# Nanobody recognition of an S1 motif protein from Acidimicrobiales

The target, an S1 motif domain-containing protein from Acidimicrobiales (possibly just one domain of it): MVEGTVVRVDKDEVLLDIGYKSEGVIPPRELPIRNGVDPSEIFAVGEKIEAVVLQREDKEGRLVLSKKRAQYERAWGGNRGDQRG

The starting nanobody: QVQLQESGGGLEQPGGSLRLSCATSGVTSGINLIGWYRQAPGKQRELVATFSRRKGPNYADFVEGRFTISRDNAKNTVYLQMNGLRPEDTAVYYCHALVQTTSLGDFEDYWGQGTQVTVSS

The predicted pose of the binder on its target:
Amino acid sequence: MVEGTVVRVDKDEVLLDIGYKSEGVIPPRELPIRNGVDPSEIFAVGEKIEAVVLQREDKEGRLVLSKKRAQYERAWGGNRGDQRG
Amino acid sequence: QVQLQESGGGLEQPGGSLRLSCATSGVTSGINLIGWYRQAPGKQRELVATFSRRKGPNYADFVEGRFTISRDNAKNTVYLQMNGLRPEDTAVYYCHALVQTTSLGDFEDYWGQGTQVTVSS
């Protein structure tokens, strides 16, 4: 899991500043919103978001991130089928 | 537990009007986004209108100024005023809410059971 600060929100993606001069991109299908909802109705520049890295670097050097995956892992890792002992 | 209950659907003539209501309960803080989706037989569910805390009302292009979303905070109810109804507006209309669950940008969505709108030709 990584934490980043939202630096841009548009219809096609949410960009996070995740440190080390690196940006993470959350594509629309990895946001916890339904089709037709503009991400800017939910997210704003300057907000902190926790996300999971799906892919280390694309051809443009950005990390591909998932907010949906992060929510799933938090819910299941803490409360459900997570059996450690 | 968050619950959404729609009402106000029915049968109407082309050019007629209906007002849908979505009563909300079980929300301890504000709802970040609430709105209406519709699903006609054989089609995918599609966005009609939203009301968000950040931007207020927003509408799908096909609405063309015919529908108005509004909110009554005292009654915890969101309305969709539907004017100029057309046969293609025939669908089940669902209330949908998006509620933030953590300060790290986690959200959950909630749906009502739906209310049928039928516009006869």

Residues were numbered sequentially along each chain, not by an antibody scheme. All structures and binding outcomes described here were computed, and none was measured.

## The site

The target presented a nonpolar patch, formed by P32, V37, I42 and F43, among charged residues. The nanobody's CDR1 and CDR2 lay against the short helix carrying target S40, E41 and I42. CDR3 reached across the patch to target E50 on a strand and to K67, Q71 and R74 on another helix. Framework side chains met the target loop containing R34 and G36.

## L33R and K55H

The first candidate, with L33R in CDR1 and K55H in CDR2, was predicted to impair binding severely. Binder L33 had packed against target V37, E41 and I42, while K55 had hydrogen-bonded to target S40. The candidate yielded no reliable pose. Placing a charge against valine and isoleucine may have been costly, as may shortening the lysine.

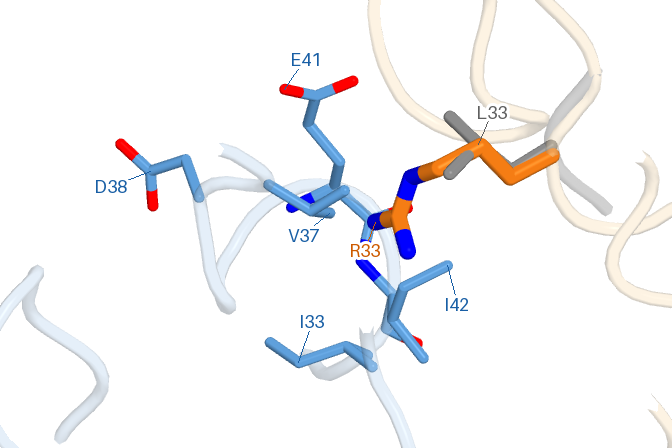
L33R laid onto the earlier pose near target V37, E41 and I42, with the old side chain gray, the new one orange and target residues blue. Here and below, any dashes link polar atoms that lie close in one sampled model; the text goes by what most predictions agree on, which may be fewer bonds.

## R54L and S103D

Combining R54L in CDR2 with S103D in CDR3 left predicted binding essentially unchanged. Binder R54 had formed a salt bridge with target E47 and a hydrogen bond to the I42 backbone. Leucine gave these up but extended the packing from target E41 and I42 to F43 and A44, plausibly an even trade. Position 103 only grazed target K48 with either side chain. The starting design was retained.

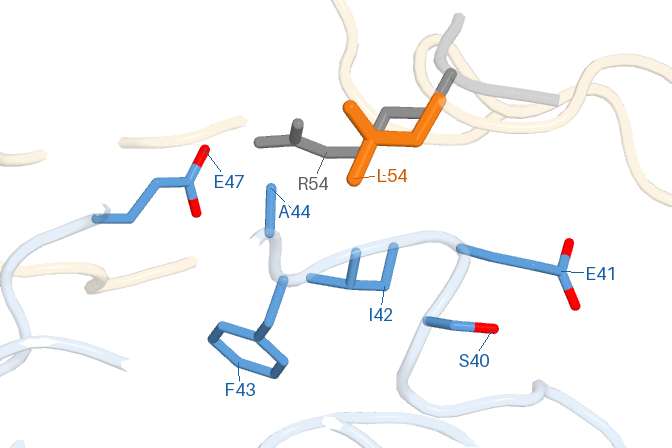
R54L beside target E41, I42, F43, A44 and E47.

## R54F and G105T

A large predicted loss of binding followed R54F with G105T in CDR3. Phenylalanine could not reproduce the arginine's polar bonds, although leucine had been tolerated without them. Binder G105 had lain just within reach of target P32, F43, K48, K67 and Q71, where threonine may have lacked room. With no dependable pose, the aromatic ring and the branched side chain both remained suspects.

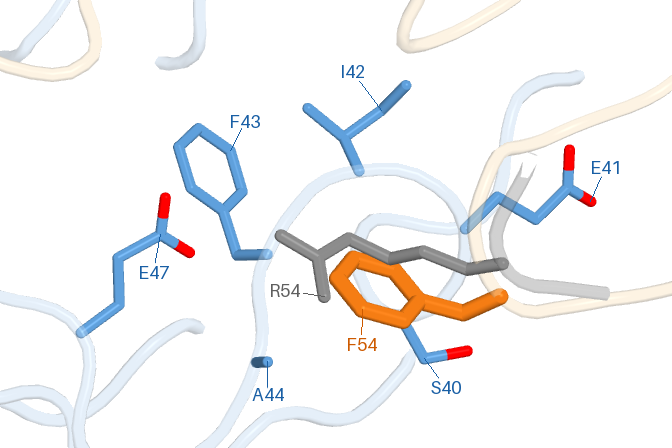
R54F with target E41, I42, F43 and E47.

## N58T and L104Y

N58T in CDR2 together with L104Y in CDR3 was predicted to impair binding. Binder N58 had hydrogen-bonded to target E41, which the shorter threonine might not reach. L104 had rested on target E50, its backbone bonding to both the E50 backbone and K67. Tyrosine could in principle keep those bonds, but the candidate's placement was too uncertain to tell.

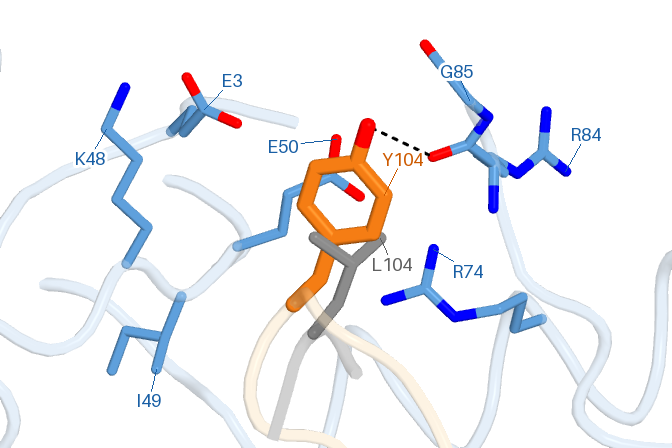
L104Y near target E3, K48, I49 and E50.

## L104H and D106E

Predicted binding also fell with the CDR3 changes L104H and D106E. Binder D106 had formed salt bridges with target K67 and R74 while packing against Q71. Glutamate kept the charge but added a methylene, and histidine put a polar ring where leucine had met target E50. No clear pose emerged, so a geometric mismatch was only an inference.

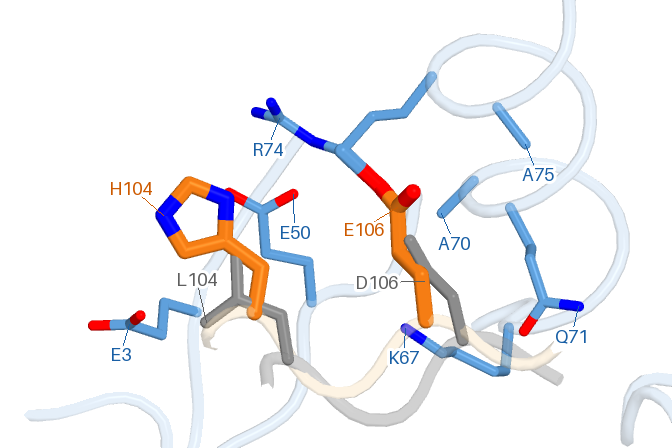
L104H and D106E with target E50, K67, Q71 and R74.

## L104P and D106E

Pairing L104P with D106E was predicted to impair binding as well, and left the pose unresolved. Proline lacks an amide hydrogen and restricts the backbone, which could have disturbed the pairing of binder residue 104 with target E50. Because the previous candidate shared D106E, the glutamate might instead have accounted for both losses.

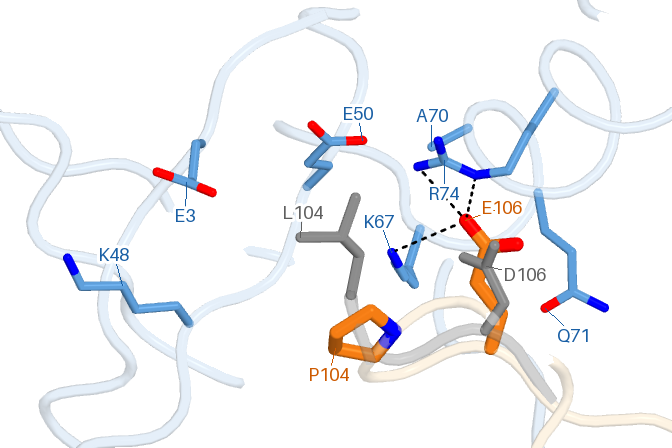
D106E and L104P near target E50, K67, Q71 and R74.

## K55Y and D106Q

K55Y with D106Q was predicted to weaken binding sharply. A bulky ring replaced the flexible lysine that had touched target S40 and E41, and neutral glutamine could not make salt bridges with target K67 and R74. Either could have mattered, and no trustworthy structure distinguished them.

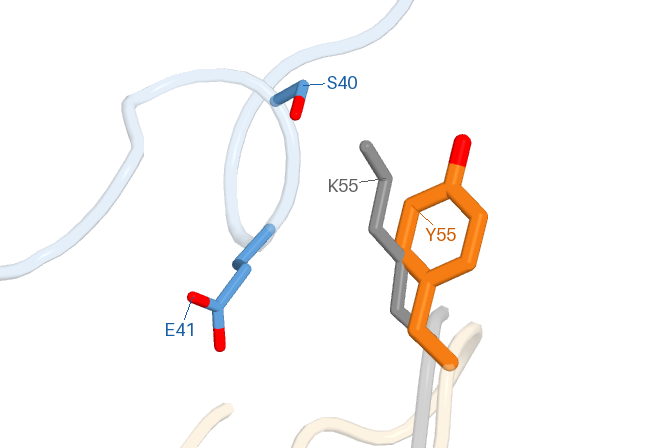
K55Y laid onto the earlier pose beside target S40 and E41.

## S52R and D106E

For S52R in CDR2 with D106E, the prediction was much poorer binding. The binder's small S52 had sat against target E41. Arginine offered a complementary charge but needed far more space, while glutamate again lengthened the side chain facing target K67 and R74. Crowding was a plausible cause, though the candidate could not be placed with confidence.

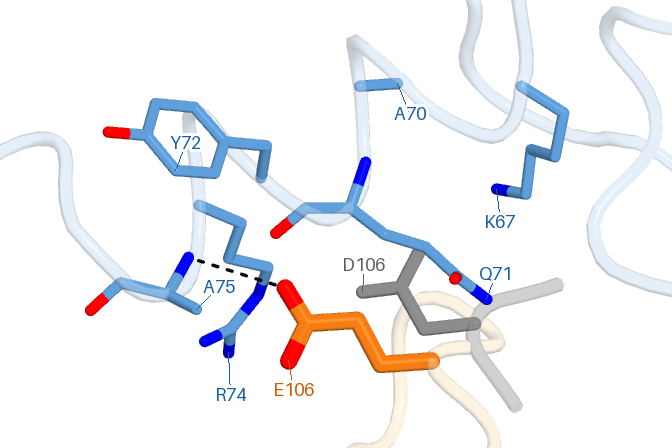
D106E with target K67, Q71 and R74.

## L104M and G105I

The adjacent changes L104M and G105I were predicted to impair binding. Methionine preserved the nonpolar character of the leucine against target E50, whereas isoleucine added branched bulk where glycine had skimmed the target. The pose was uncertain, but a distortion of this backbone-bonded stretch of CDR3 would fit the result.

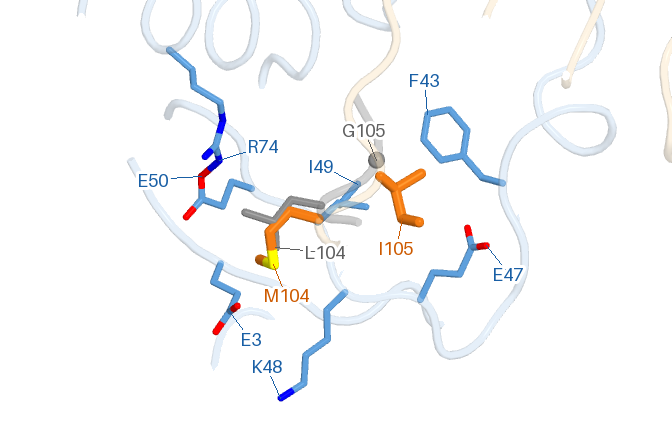
L104M and G105I near target F43, K48, I49 and E50.

## N32Q and F107L

N32Q in CDR1 combined with F107L in CDR3 was predicted to improve binding. Leucine kept the phenylalanine's packing against target P32, I42 and F43 and its backbone hydrogen bond to Q71. Binder Q32 brushed target E41 and I42, where asparagine had made no stable contact.

Elsewhere, binder L98 gained contact with target I33 and binder L104 with target E3, while binder T50 lost its hydrogen bond to target E41. The smaller leucine may have let CDR3 settle more closely, but neither change was tested alone. Both were carried forward in the best design so far.

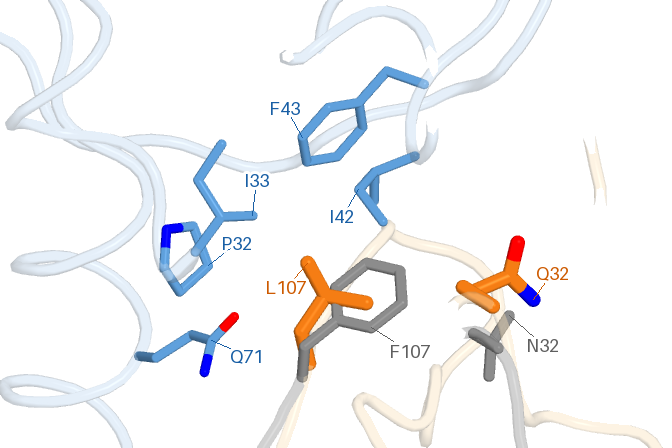
F107L and N32Q with target P32, I33, I42, F43 and Q71.

## L107W and D109Y

Introducing L107W and D109Y into CDR3 was predicted to impair binding greatly. Binder L107 had covered the nonpolar patch, and D109, originally salt-bridged to target R34, by now touched it only lightly. No credible pose was obtained. Tryptophan may have exceeded a space that accepted leucine and phenylalanine, although the tyrosine could also have interfered.

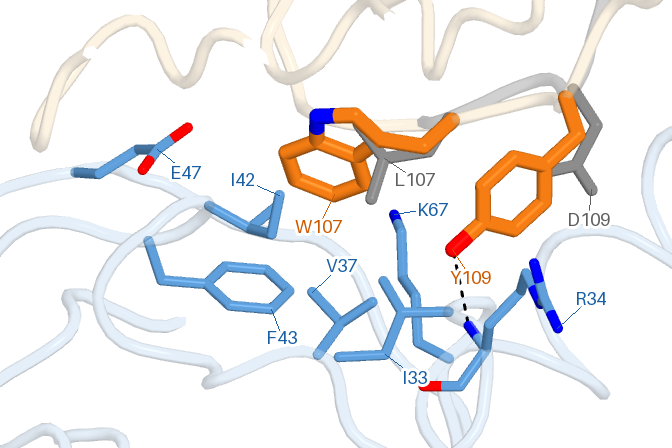
L107W and D109Y near target I33, R34, I42 and F43.

## R54L and T101V

R54L, this time with T101V in CDR3, gave a predicted improvement in binding. Binder residue 54 again surrendered its bonds to target E47 and the I42 backbone, and leucine packed along target E41, I42, F43 and A44. Position 101 made no lasting target contact before or after, and binder L98 lost its contact with target I33.

The contacts did not explain why this pair helped when the earlier R54L pair had not; both the accompanying change and the background differed. This candidate became the best design so far.

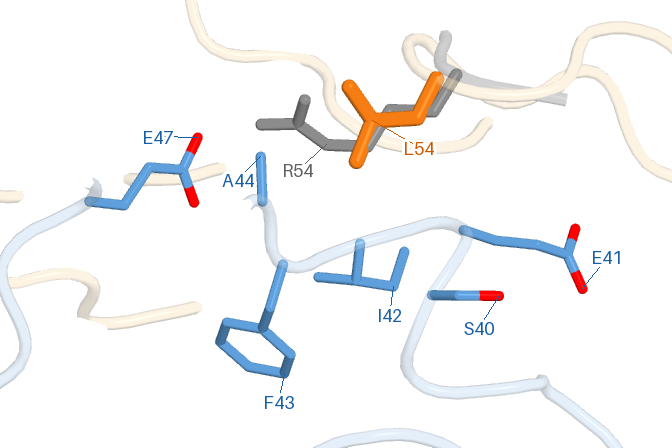
R54L against target E41, I42, F43 and A44, with E47 also drawn.

## G105S and D106N

Binding was predicted to suffer heavily from G105S with D106N. Asparagine still packed against target Q71, but a hydrogen bond to K67 replaced the salt bridges to K67 and R74. Serine added only glancing contacts with target F43 and I49. Binder L104 lost its backbone pairing with target E50, binder L107 its packing on target I42, and binder H96 its packing on target R34. Lost charge and added bulk may together have unseated CDR3.

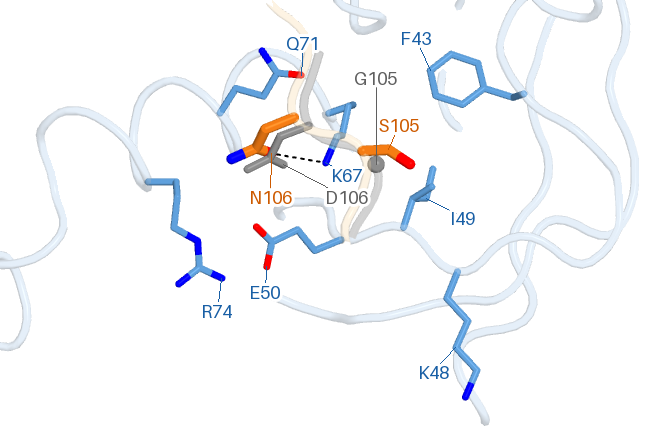
D106N and G105S with target F43, E50, K67, Q71 and R74.

## L33S and D109S

The candidate carrying L33S and D109S was predicted to bind far less well. Serine at binder position 33 scarcely reached target I42, against which leucine had packed, and S109 lost the faint contact with target R34. Binder L107 also lost its packing on I42. Although binder Q32 now leaned on that residue, it apparently could not replace the nonpolar cover.

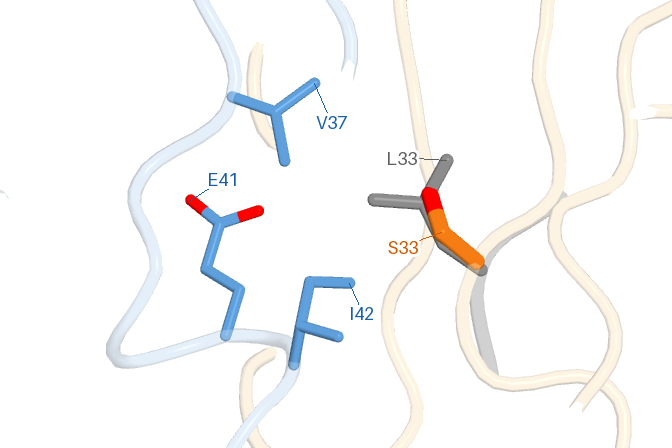
L33S beside target V37, E41 and I42.

## R53G and G105V

R53G in CDR2 with G105V was predicted to impair binding markedly. In the best design so far, binder R53 had formed a salt bridge with target E47, which glycine could not make. Valine added bulk at position 105, close to target K48, K67 and Q71. Without a reliable pose, the two effects could not be separated.

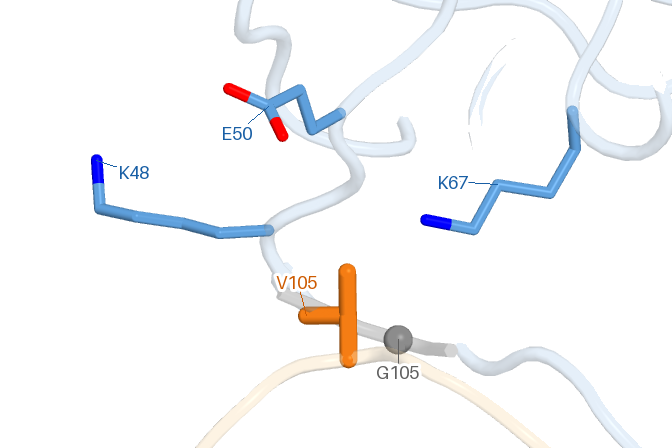
G105V laid onto the earlier pose near target K48, E50 and K67.

## G105A and L107I

G105A and L107I produced a steep drop in predicted binding. Isoleucine retained the leucine's contacts, alanine packed against target F43 and E47, and binder L98 regained target I33. However, binder L104 lost its backbone hydrogen bond with target E50, as it had in the G105S candidate. Even a methyl group at 105 may have displaced the loop, though isoleucine's different branching could have contributed.

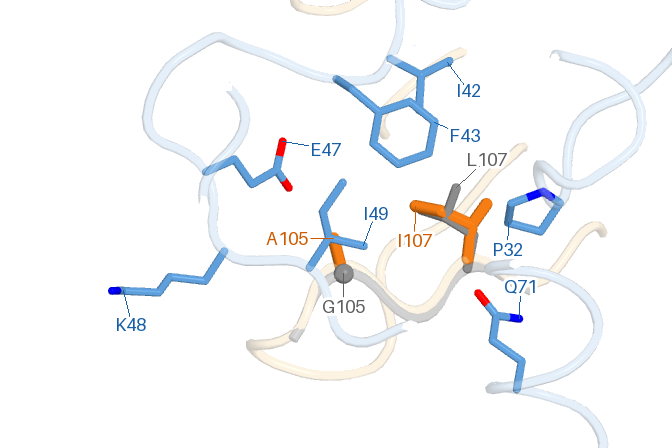
L107I and G105A with target P32, I42, F43, E47 and Q71.

## Q100R and D109M

The CDR3 changes Q100R and D109M were predicted to improve binding. Binder Q100 had made no persistent contact, whereas arginine formed a salt bridge with target E47 and a hydrogen bond to the I42 backbone, the bonds once supplied by R54. Methionine packed against target P32, I33 and R34, where aspartate had only grazed R34.

Binder Y37 gained a hydrogen bond to the target N35 backbone, and binder L98 packed on target I33. These gains presumably outweighed the loss of binder H96's contact with target R34 and the approach of binder R45 to that like charge. Both changes were kept, with their separate contributions unknown.

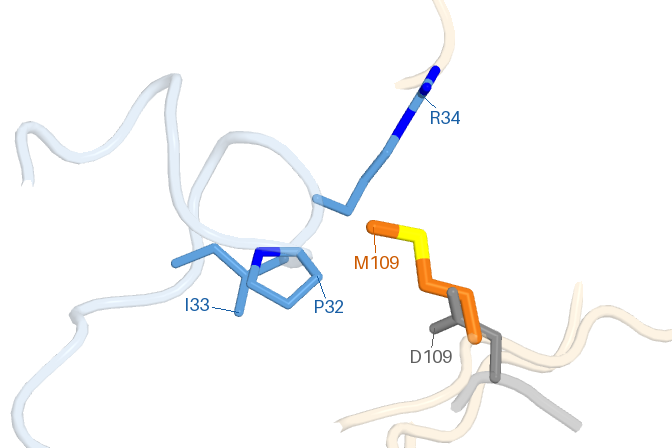
D109M against target P32, I33 and R34.

## The resulting design

This last candidate was the best overall, carrying N32Q, R54L, Q100R, T101V, F107L and D109M. It was predicted to bind far better than the starting nanobody, with moderate confidence in the modelled interface.

Its sequence: QVQLQESGGGLEQPGGSLRLSCATSGVTSGIQLIGWYRQAPGKQRELVATFSRLKGPNYADFVEGRFTISRDNAKNTVYLQMNGLRPEDTAVYYCHALVRVTSLGDLEMYWGQGTQVTVSS

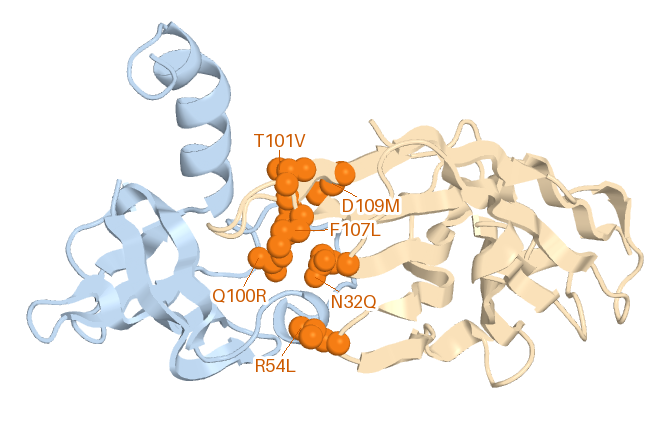
The final complex, with the target pale blue, the binder pale orange and the side chains that differ from the start as orange spheres.

## What the target asked of a binder

The predictions favored aliphatic cover over the target's nonpolar patch: leucines at binder positions 33, 54, 98 and 107, all touching target I42, and methionine at 109 against target P32, I33 and R34. Around this core they favored arginine at binder 100 for target E47, and aspartate at 106 for target K67 and R74. The best design also kept binder S52 and K55 against target E41 and S40, and L104 with its backbone paired to target E50, followed by glycine at 105.

Since changes came in pairs, the cautions were inferences. Every candidate that altered binder position 104, 105 or 106 was predicted to bind worse, even with conservative replacements. The predictions also argued against polar or charged residues at 33, arginine at 52, and rings at 55, as well as phenylalanine at 54 and the tryptophan and tyrosine pair at 107 and 109.